Shaping a minibinder against TsaE

The binder covers a surface where exposed aromatic and aliphatic side chains lie among acidic residues and open loop backbone. This surface belongs to TsaE, a tRNA threonylcarbamoyladenosine biosynthesis protein from Halobacteroidaceae.

Target sequence: MIKINTSNPEETFKVGEELGKKLAPGDIVCLQGDLGAGKTSLAKGICAGLGVKGDITSPTYTIVNEYRGKYKVNHMDLYRIRREDELFDLGFEDYLYGDGVTIIEWPDKSGSLMPDQYLDINLRGEGTDREIRIIPQANKFIELMAELKKDVDVSNR

Starting 82-residue minibinder: MLTAQQVVRRLLPLAQAGDDRAFYDLAASFYGGSDSRMRQLYAAIANDPDLTPAEKYLIKRGLWRVRKEYKQRQRARQERQQ

Predicted starting complex, target first:
Amino acid sequence: MIKINTSNPEETFKVGEELGKKLAPGDIVCLQGDLGAGKTSLAKGICAGLGVKGDITSPTYTIVNEYRGKYKVNHMDLYRIRREDELFDLGFEDYLYGDGVTIIEWPDKSGSLMPDQYLDINLRGEGTDREIRIIPQANKFIELMAELKKDVDVSNR
Amino acid sequence: MLTAQQVVRRLLPLAQAGDDRAFYDLAASFYGGSDSRMRQLYAAIANDPDLTPAEKYLIKRGLWRVRKEYKQRQRARQERQQ
């Protein structure tokens, strides 16, 4: 686990950017936290770190926004999902099992279809301060976590 | 052990026939609760030159149901063990 404190959305974005540089095809990142916790700022950073250019907008109403960086990038927000069969209609498993990087906000809405291997990121905060906890839910993230910790520790010194 | 491609090819006629039990038994045996195994099935579907889009959809719909049912059965077994 890595714990990172940020004081503004720019710092939260930067954490996402450093993480995004280290992601590989098929990786799934789940973003946990209340409304306003900074999930979208972090997701935009991750997209930027993956080399996505141009406007990155919240997928709260579109549910999925697709981008191209060095890989295909799928940014999902499941907040509005009410039933698991809506996930099939969306093509949820095509995104999970495809060759892109997938970022999921409100992942608990996937219910029984929750992936078994992902990077779990918990955001919370008050005012402009945020705590970002990054938790690997698979052994394949061990090297990524070690590299991220070195970059974050250097940055915070 | 069957390859993911061999499994997909056997799943298609079961889906077309509406044989949900045979479909589940074959798919669940390969899947085993592993998203890595399910990824192999999805890759085999995507890369098969002989499957039409409708056939791919039909197999994926079956696989989606298998994954849901498998996880429901796992949850029920865990609850009984308490």

Every structure and every effect on binding here comes from computed models of the complex, and none is measured.

Binder helix 3 lies over target Tyr97, while helix 4 crosses target Phe88, Leu113 and the nearby acids. Below, residues 31 to 78 are the binder's; Gly26 and residues from 84 upward are the target's.

1. What happens with D35Y and W64F? Asp35 in helix 3 hydrogen-bonds to target Tyr97 and Asp116, and Trp64 in helix 4 covers Phe88, Leu113 and neighboring acids. The variant is predicted to bind much more weakly. The binder shifts, leaving Tyr35 without a steady partner and Phe64 against Glu93, Asp94 and Tyr97. Changing both contact points together may unsettle the pose.

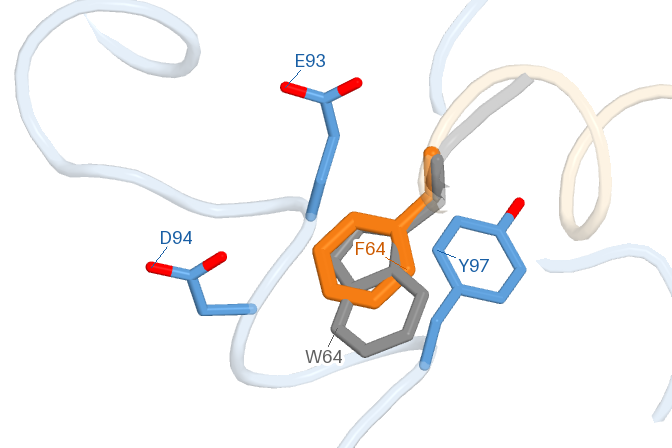
W64F near target Glu93, Asp94 and Tyr97 (blue), with the old side chain gray, the new one orange and the old binder laid onto the new pose. Here and below, any dashes link polar atoms that lie close in one sampled model; a bond that most other predictions lack is treated as absent in the text.

2. Suppose D35Y and W64F come with A43Q, at a helix 3 position with no steady contact? This too is expected to hurt greatly compared with the start. The pose again differs: Tyr35 meets target Phe88, Phe64 lies by Tyr97, and Gln43 grazes Ser112. The glutamine apparently cannot preserve the original arrangement.

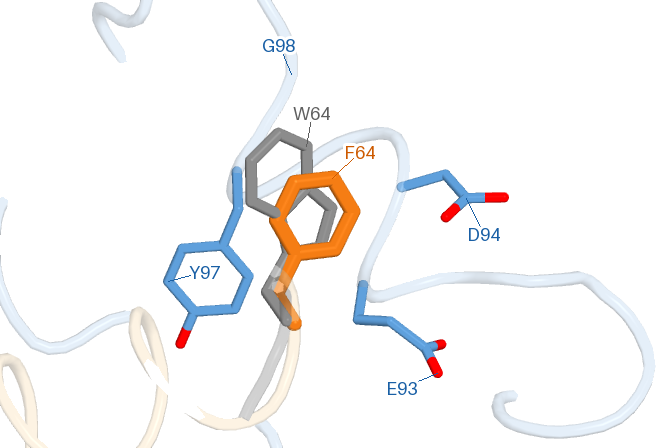
W64F beside target Glu93, Asp94 and Tyr97, with the old binder overlaid on the new pose.

3. How do R39K and K60Q fare? Arg39 in helix 3 hydrogen-bonds to the target backbone from Leu96 to Gly98, and Lys60 in helix 4 forms a salt bridge with Asp94. The pair is computed to be strongly unfavorable. No reliable pose emerges, but lysine's fewer hydrogen-bond donors and glutamine's lack of charge are plausible causes.

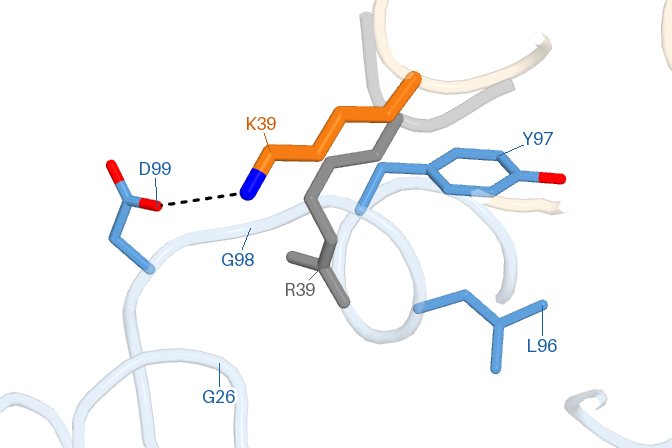
R39K with target Leu96, Tyr97, Gly98 and Asp99.

4. What about D35E, W64Y and R67Y? Besides Asp35 and Trp64, this changes Arg67 in helix 4, which pairs with target Glu93 and bonds to Tyr97 and the backbone of Leu113 and Met114. The variant is predicted to bind more weakly. Glu35 reaches Pro115 and Gln117, Tyr64 keeps Phe88 and Leu113, and Tyr67 keeps the Met114 bond. The lost salt bridge may matter, as may hydrogen bonds lost by Arg39 and Tyr42.

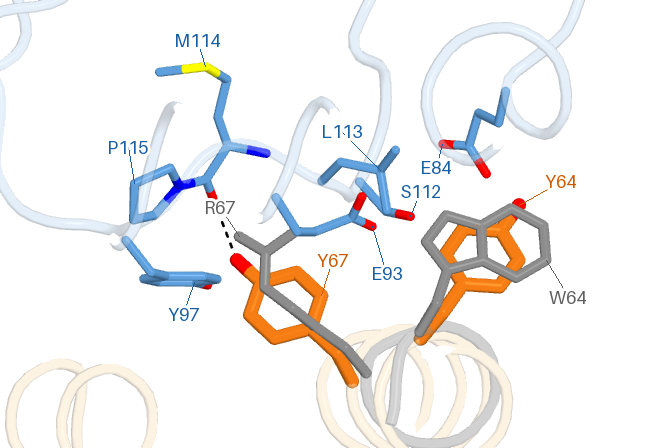
W64Y and R67Y among target Glu93, Tyr97, Leu113 and Met114.

5. Farther along helix 4, Lys68 pairs with target Glu84, and Lys71 bonds to the backbone of Ser112 and Met114. What do K68Q and K71E do? They are predicted to be very harmful. Gln68 holds Glu84 by a hydrogen bond, and Glu71 merely brushes Ser112. Trading positive charges for an amide and an acid probably suits this acidic surface poorly.

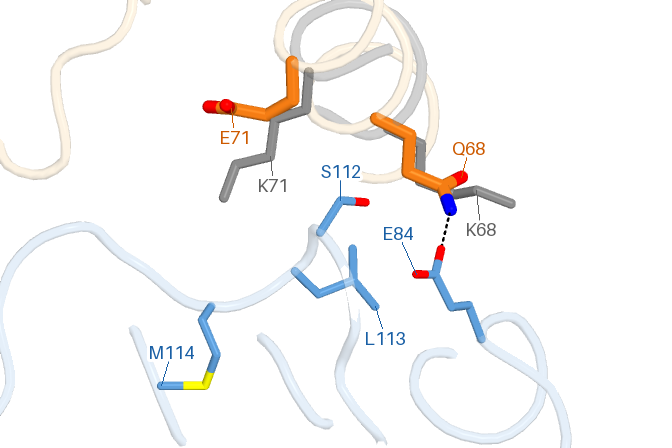
K68Q and K71E with target Glu84, Ser112, Leu113 and Met114.

6. What if A43Q and W64F accompany Y57R, whose helix 4 tyrosine rests on target Phe88? The combination is predicted to be helpful and becomes the running best. Arg57 stays on Phe88 and adds a salt bridge to Asp89, Phe64 nestles against Leu87, Phe88 and Leu113, and Gln43 skims Tyr97 and Asp99. The new charge pair may help hold the pose, though the mutations share the credit.

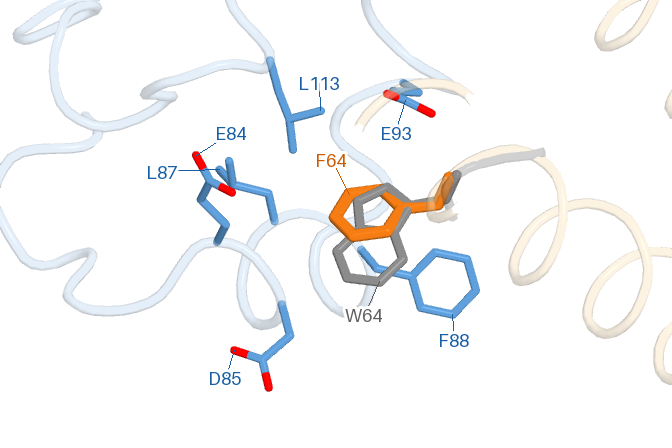
W64F among target Asp85, Leu87, Phe88 and Leu113.

7. From this running best, where do R57Q, R61K and K68R lead? Arg57 pairs with target Asp89, its helix neighbor Arg61 leans on Phe88, and Lys68 now only grazes the target. Binding is predicted to be much weaker. In a different pose, Gln57 bonds to Gln117, Lys61 meets Tyr97 and Arg68 hardly reaches Asp94. The arginines around Phe88 may be what positions helix 4.

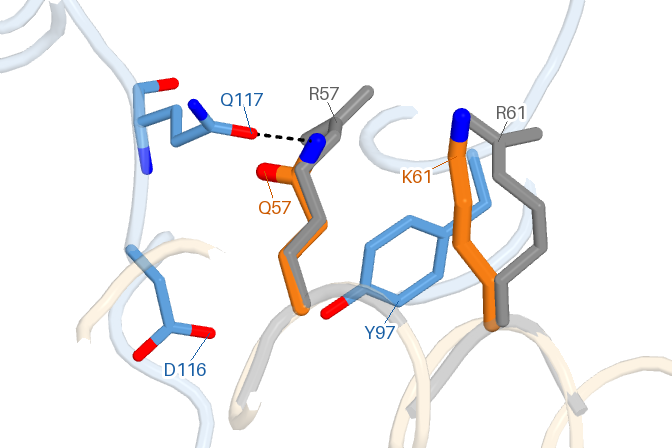
R57Q and R61K near target Tyr97, Asp116 and Gln117, with the old binder overlaid on the new pose.

8. Ser34, in a binder loop, lightly touches target Asp116, while Phe64 covers the hydrophobic patch. How do S34P and F64N behave? They are expected to hurt badly. Pro34 has no steady partner, Asn64 scarcely reaches the patch, and Asp35 lets go of Tyr97. A small polar amide is probably a poor substitute for a ring here.

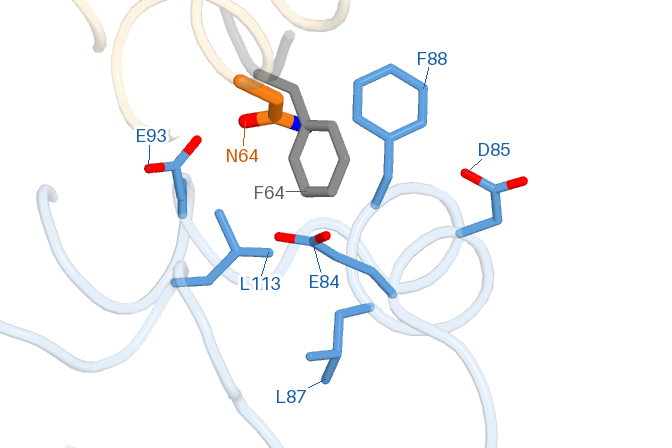
F64N with target Leu87, Phe88, Glu93 and Leu113.

9. What of R61W and F64L, which replace two residues lying against target Phe88? The result is computed to be unfavorable. Trp61 still meets Phe88, but Leu64 retains only Leu113, and the contacts of helix 3 rearrange. Leucine may be too small to span the patch, despite being hydrophobic.

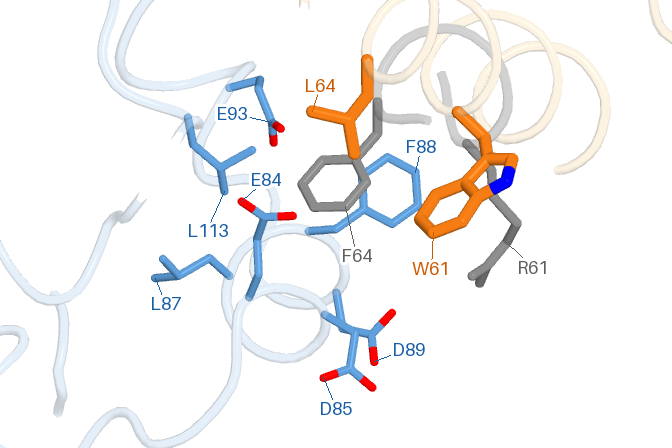
F64L and R61W around target Leu87, Phe88 and Leu113.

10. Does R57L, with R61K and K68R, act differently from glutamine in place of the arginine on target Phe88 and Asp89? This set is also predicted to be very harmful. The binder cannot be placed with confidence, so no contacts explain the result, although leucine cannot form a salt bridge.

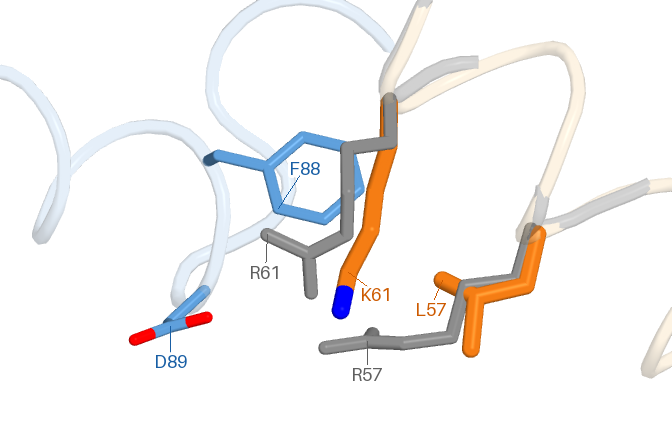
R57L and R61K by target Phe88 and Asp89, with the variant laid onto the earlier pose.

11. Asp35 bonds to target Tyr97 but sits near the like charge of Asp116, and Ser36 has no steady contact. What follows from D35Y and S36D? The variant is predicted to bind more tightly and becomes the running best. Tyr35 lies against Tyr97 and Gln117 and bonds to the backbone of Gly26 and Leu96. Asp36 stays free, while binder Tyr31 gains a bond to Asp116. Relieved repulsion and broader packing may both contribute. D35Y also appears in variants 1 and 2, so its value seems to depend on the surrounding sequence.

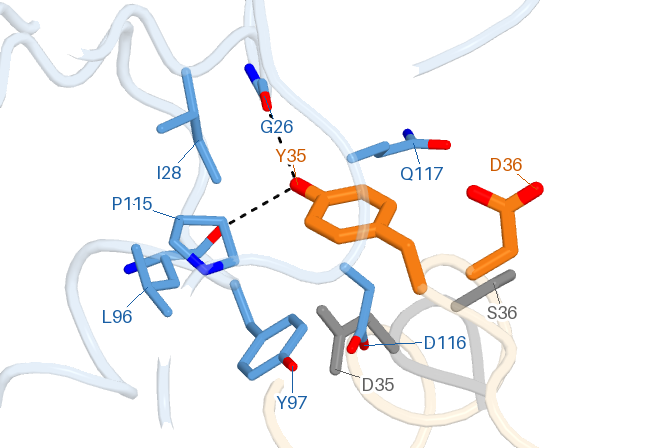
D35Y and S36D with target Gly26, Leu96, Tyr97, Asp116 and Gln117.

12. With Arg61 on target Phe88 and Lys68 again paired with Glu84, what do R61I and K68H bring? They are computed to be highly unfavorable. Ile61 keeps Phe88, and His68 hydrogen-bonds to Glu84 and Ser112. A mostly neutral histidine probably cannot make up for the salt bridge.

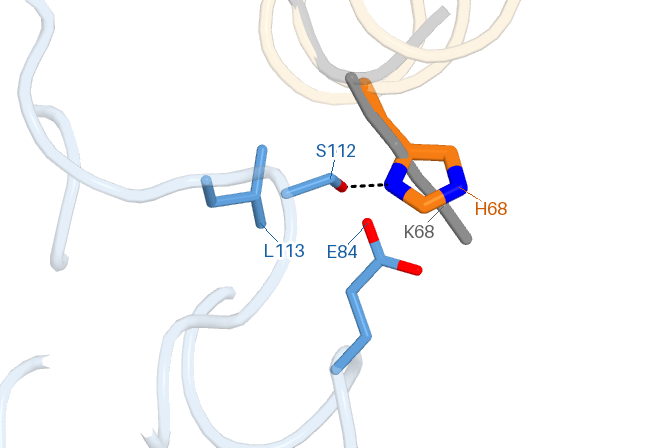
K68H beside target Glu84, Ser112 and Leu113.

13. Arg39 now pairs with target Asp99 and bonds to the Gly98 backbone. What if R39Y is joined by K68Q, opposite Glu84? Much weaker binding is predicted. Tyr39 rests against Tyr97 and Gly98, Gln68 hydrogen-bonds to Glu84, and Tyr31 and Arg67 lose their bonds to Asp116. The missing charge pairs are the likely cost.

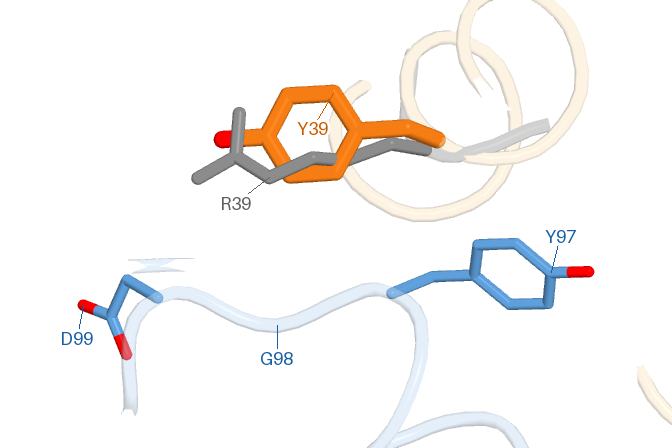
R39Y with target Tyr97, Gly98 and Asp99.

14. Tyr31 in helix 2 bonds to target Asp116, and Lys60 pairs with Asp94. How do Y31L and K60H turn out? They are expected to hurt considerably. Leu31 finds no lasting contact, and His60 lies against Phe88 instead of Asp94. Taking partners from both acids probably explains the drop.

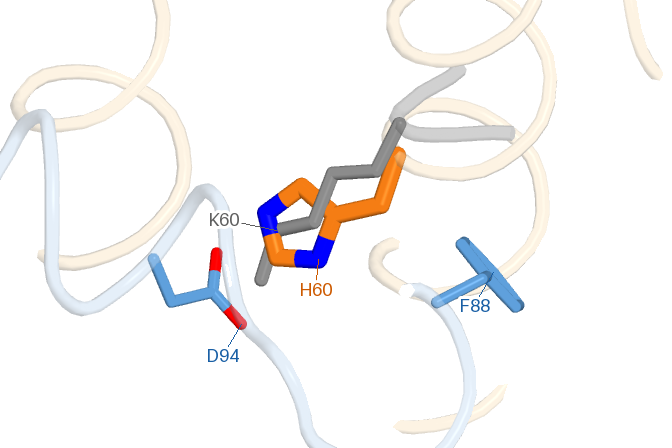
K60H near target Phe88 and Asp94.

15. What happens when R57Y and R61I replace both arginines on target Phe88? The pair is predicted to be very harmful. The binder moves, and both new side chains land on Tyr97. As in variant 7, losing the link to Asp89 may free helix 4, although the starting design holds its pose with Tyr57.

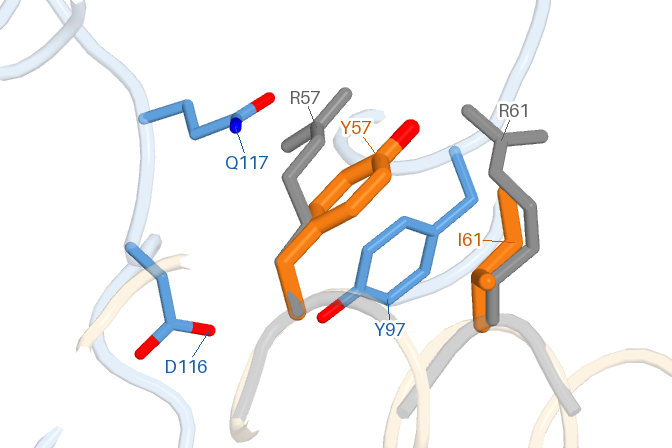
R57Y and R61I near target Tyr97 and Gln117, with the old binder overlaid on the new pose.

16. Phe64 touches target Glu84, Leu87, Phe88, Glu93 and Leu113, and Lys68 pairs with Glu84. What is the effect of F64Y and K68Q? It is computed to be strongly unfavorable. Tyr64 keeps only Phe88 and Leu113, and Gln68 hydrogen-bonds to Glu84. The hydroxyl may fit poorly, and the lost charge may add to the cost.

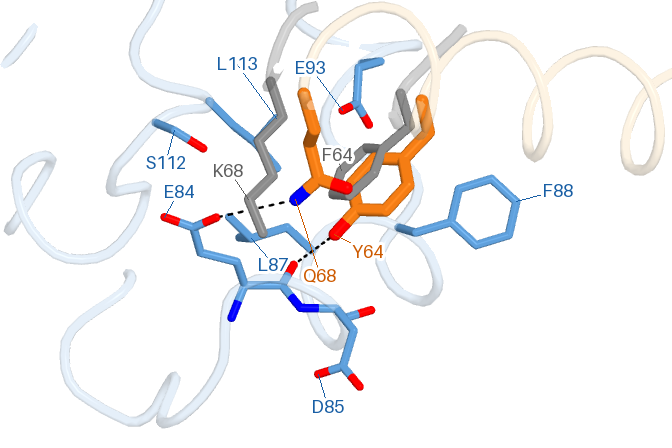
F64Y and K68Q among target Glu84, Leu87, Phe88 and Leu113.

17. How about K68R, facing target Glu84, with Q78L, at a helix 4 position without steady contact? The pair is expected to help and becomes the running best. Arg68 keeps the salt bridge and also lies against Leu113, while Leu78 stays free. Lys71 gains a bond to the Pro115 backbone, and Gln72 one to Ser112. Arginine plausibly adds reach while preserving charge, which suggests that variants 7 and 10 suffer from their other mutations.

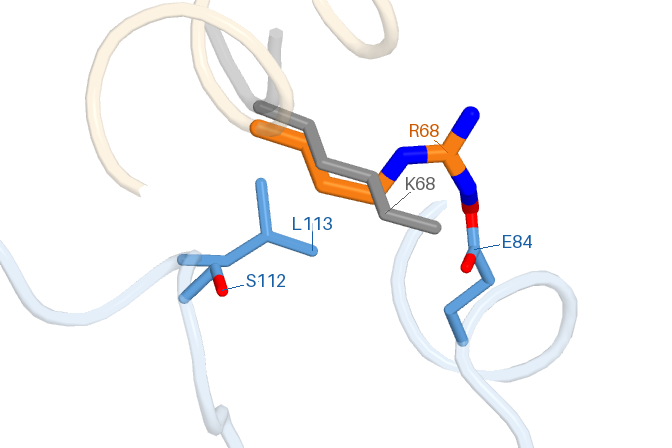
K68R with target Glu84, Ser112 and Leu113.

Variant 17 is the best overall, carrying D35Y, S36D, A43Q, Y57R, W64F, K68R and Q78L. It is predicted to bind much more tightly than the start, with a confidently modelled interface.

Final sequence: MLTAQQVVRRLLPLAQAGDDRAFYDLAASFYGGSYDRMRQLYQAIANDPDLTPAEKRLIKRGLFRVRREYKQRQRARLERQQ

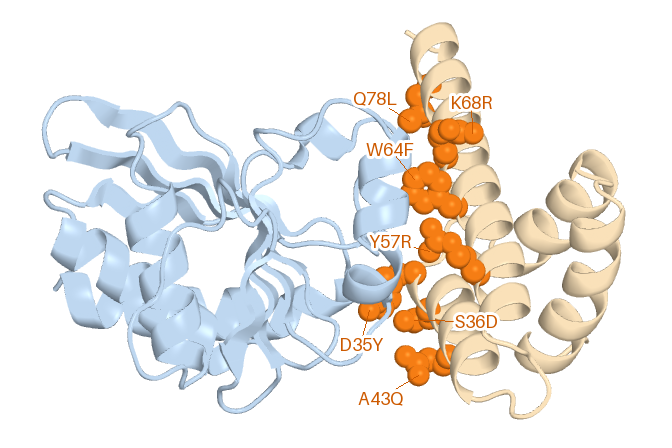
The final complex, with the target pale blue, the binder pale orange and side chains that differ from the start as orange spheres.

What does this target want from a binder? The predictions favor aromatic packing surrounded by positive charge. Binder Phe64 covers target Leu87, Phe88 and Leu113, with Arg61 alongside, while Tyr35, Met38 and Tyr42 gather around target Tyr97. Long basic side chains meet the target's acids: Arg39 with Asp99, Arg57 with Asp89, Lys60 with Asp94, Arg67 with Glu93 and Asp116, Arg68 with Glu84, and Lys71 with Asp116. Tyr31 adds a hydrogen bond to Asp116.

The predictions disfavor removing those positive charges, placing asparagine, leucine or tyrosine at 64, or replacing Arg57 and Arg61 together. Because every variant combines mutations, each preference at a single position remains an inference.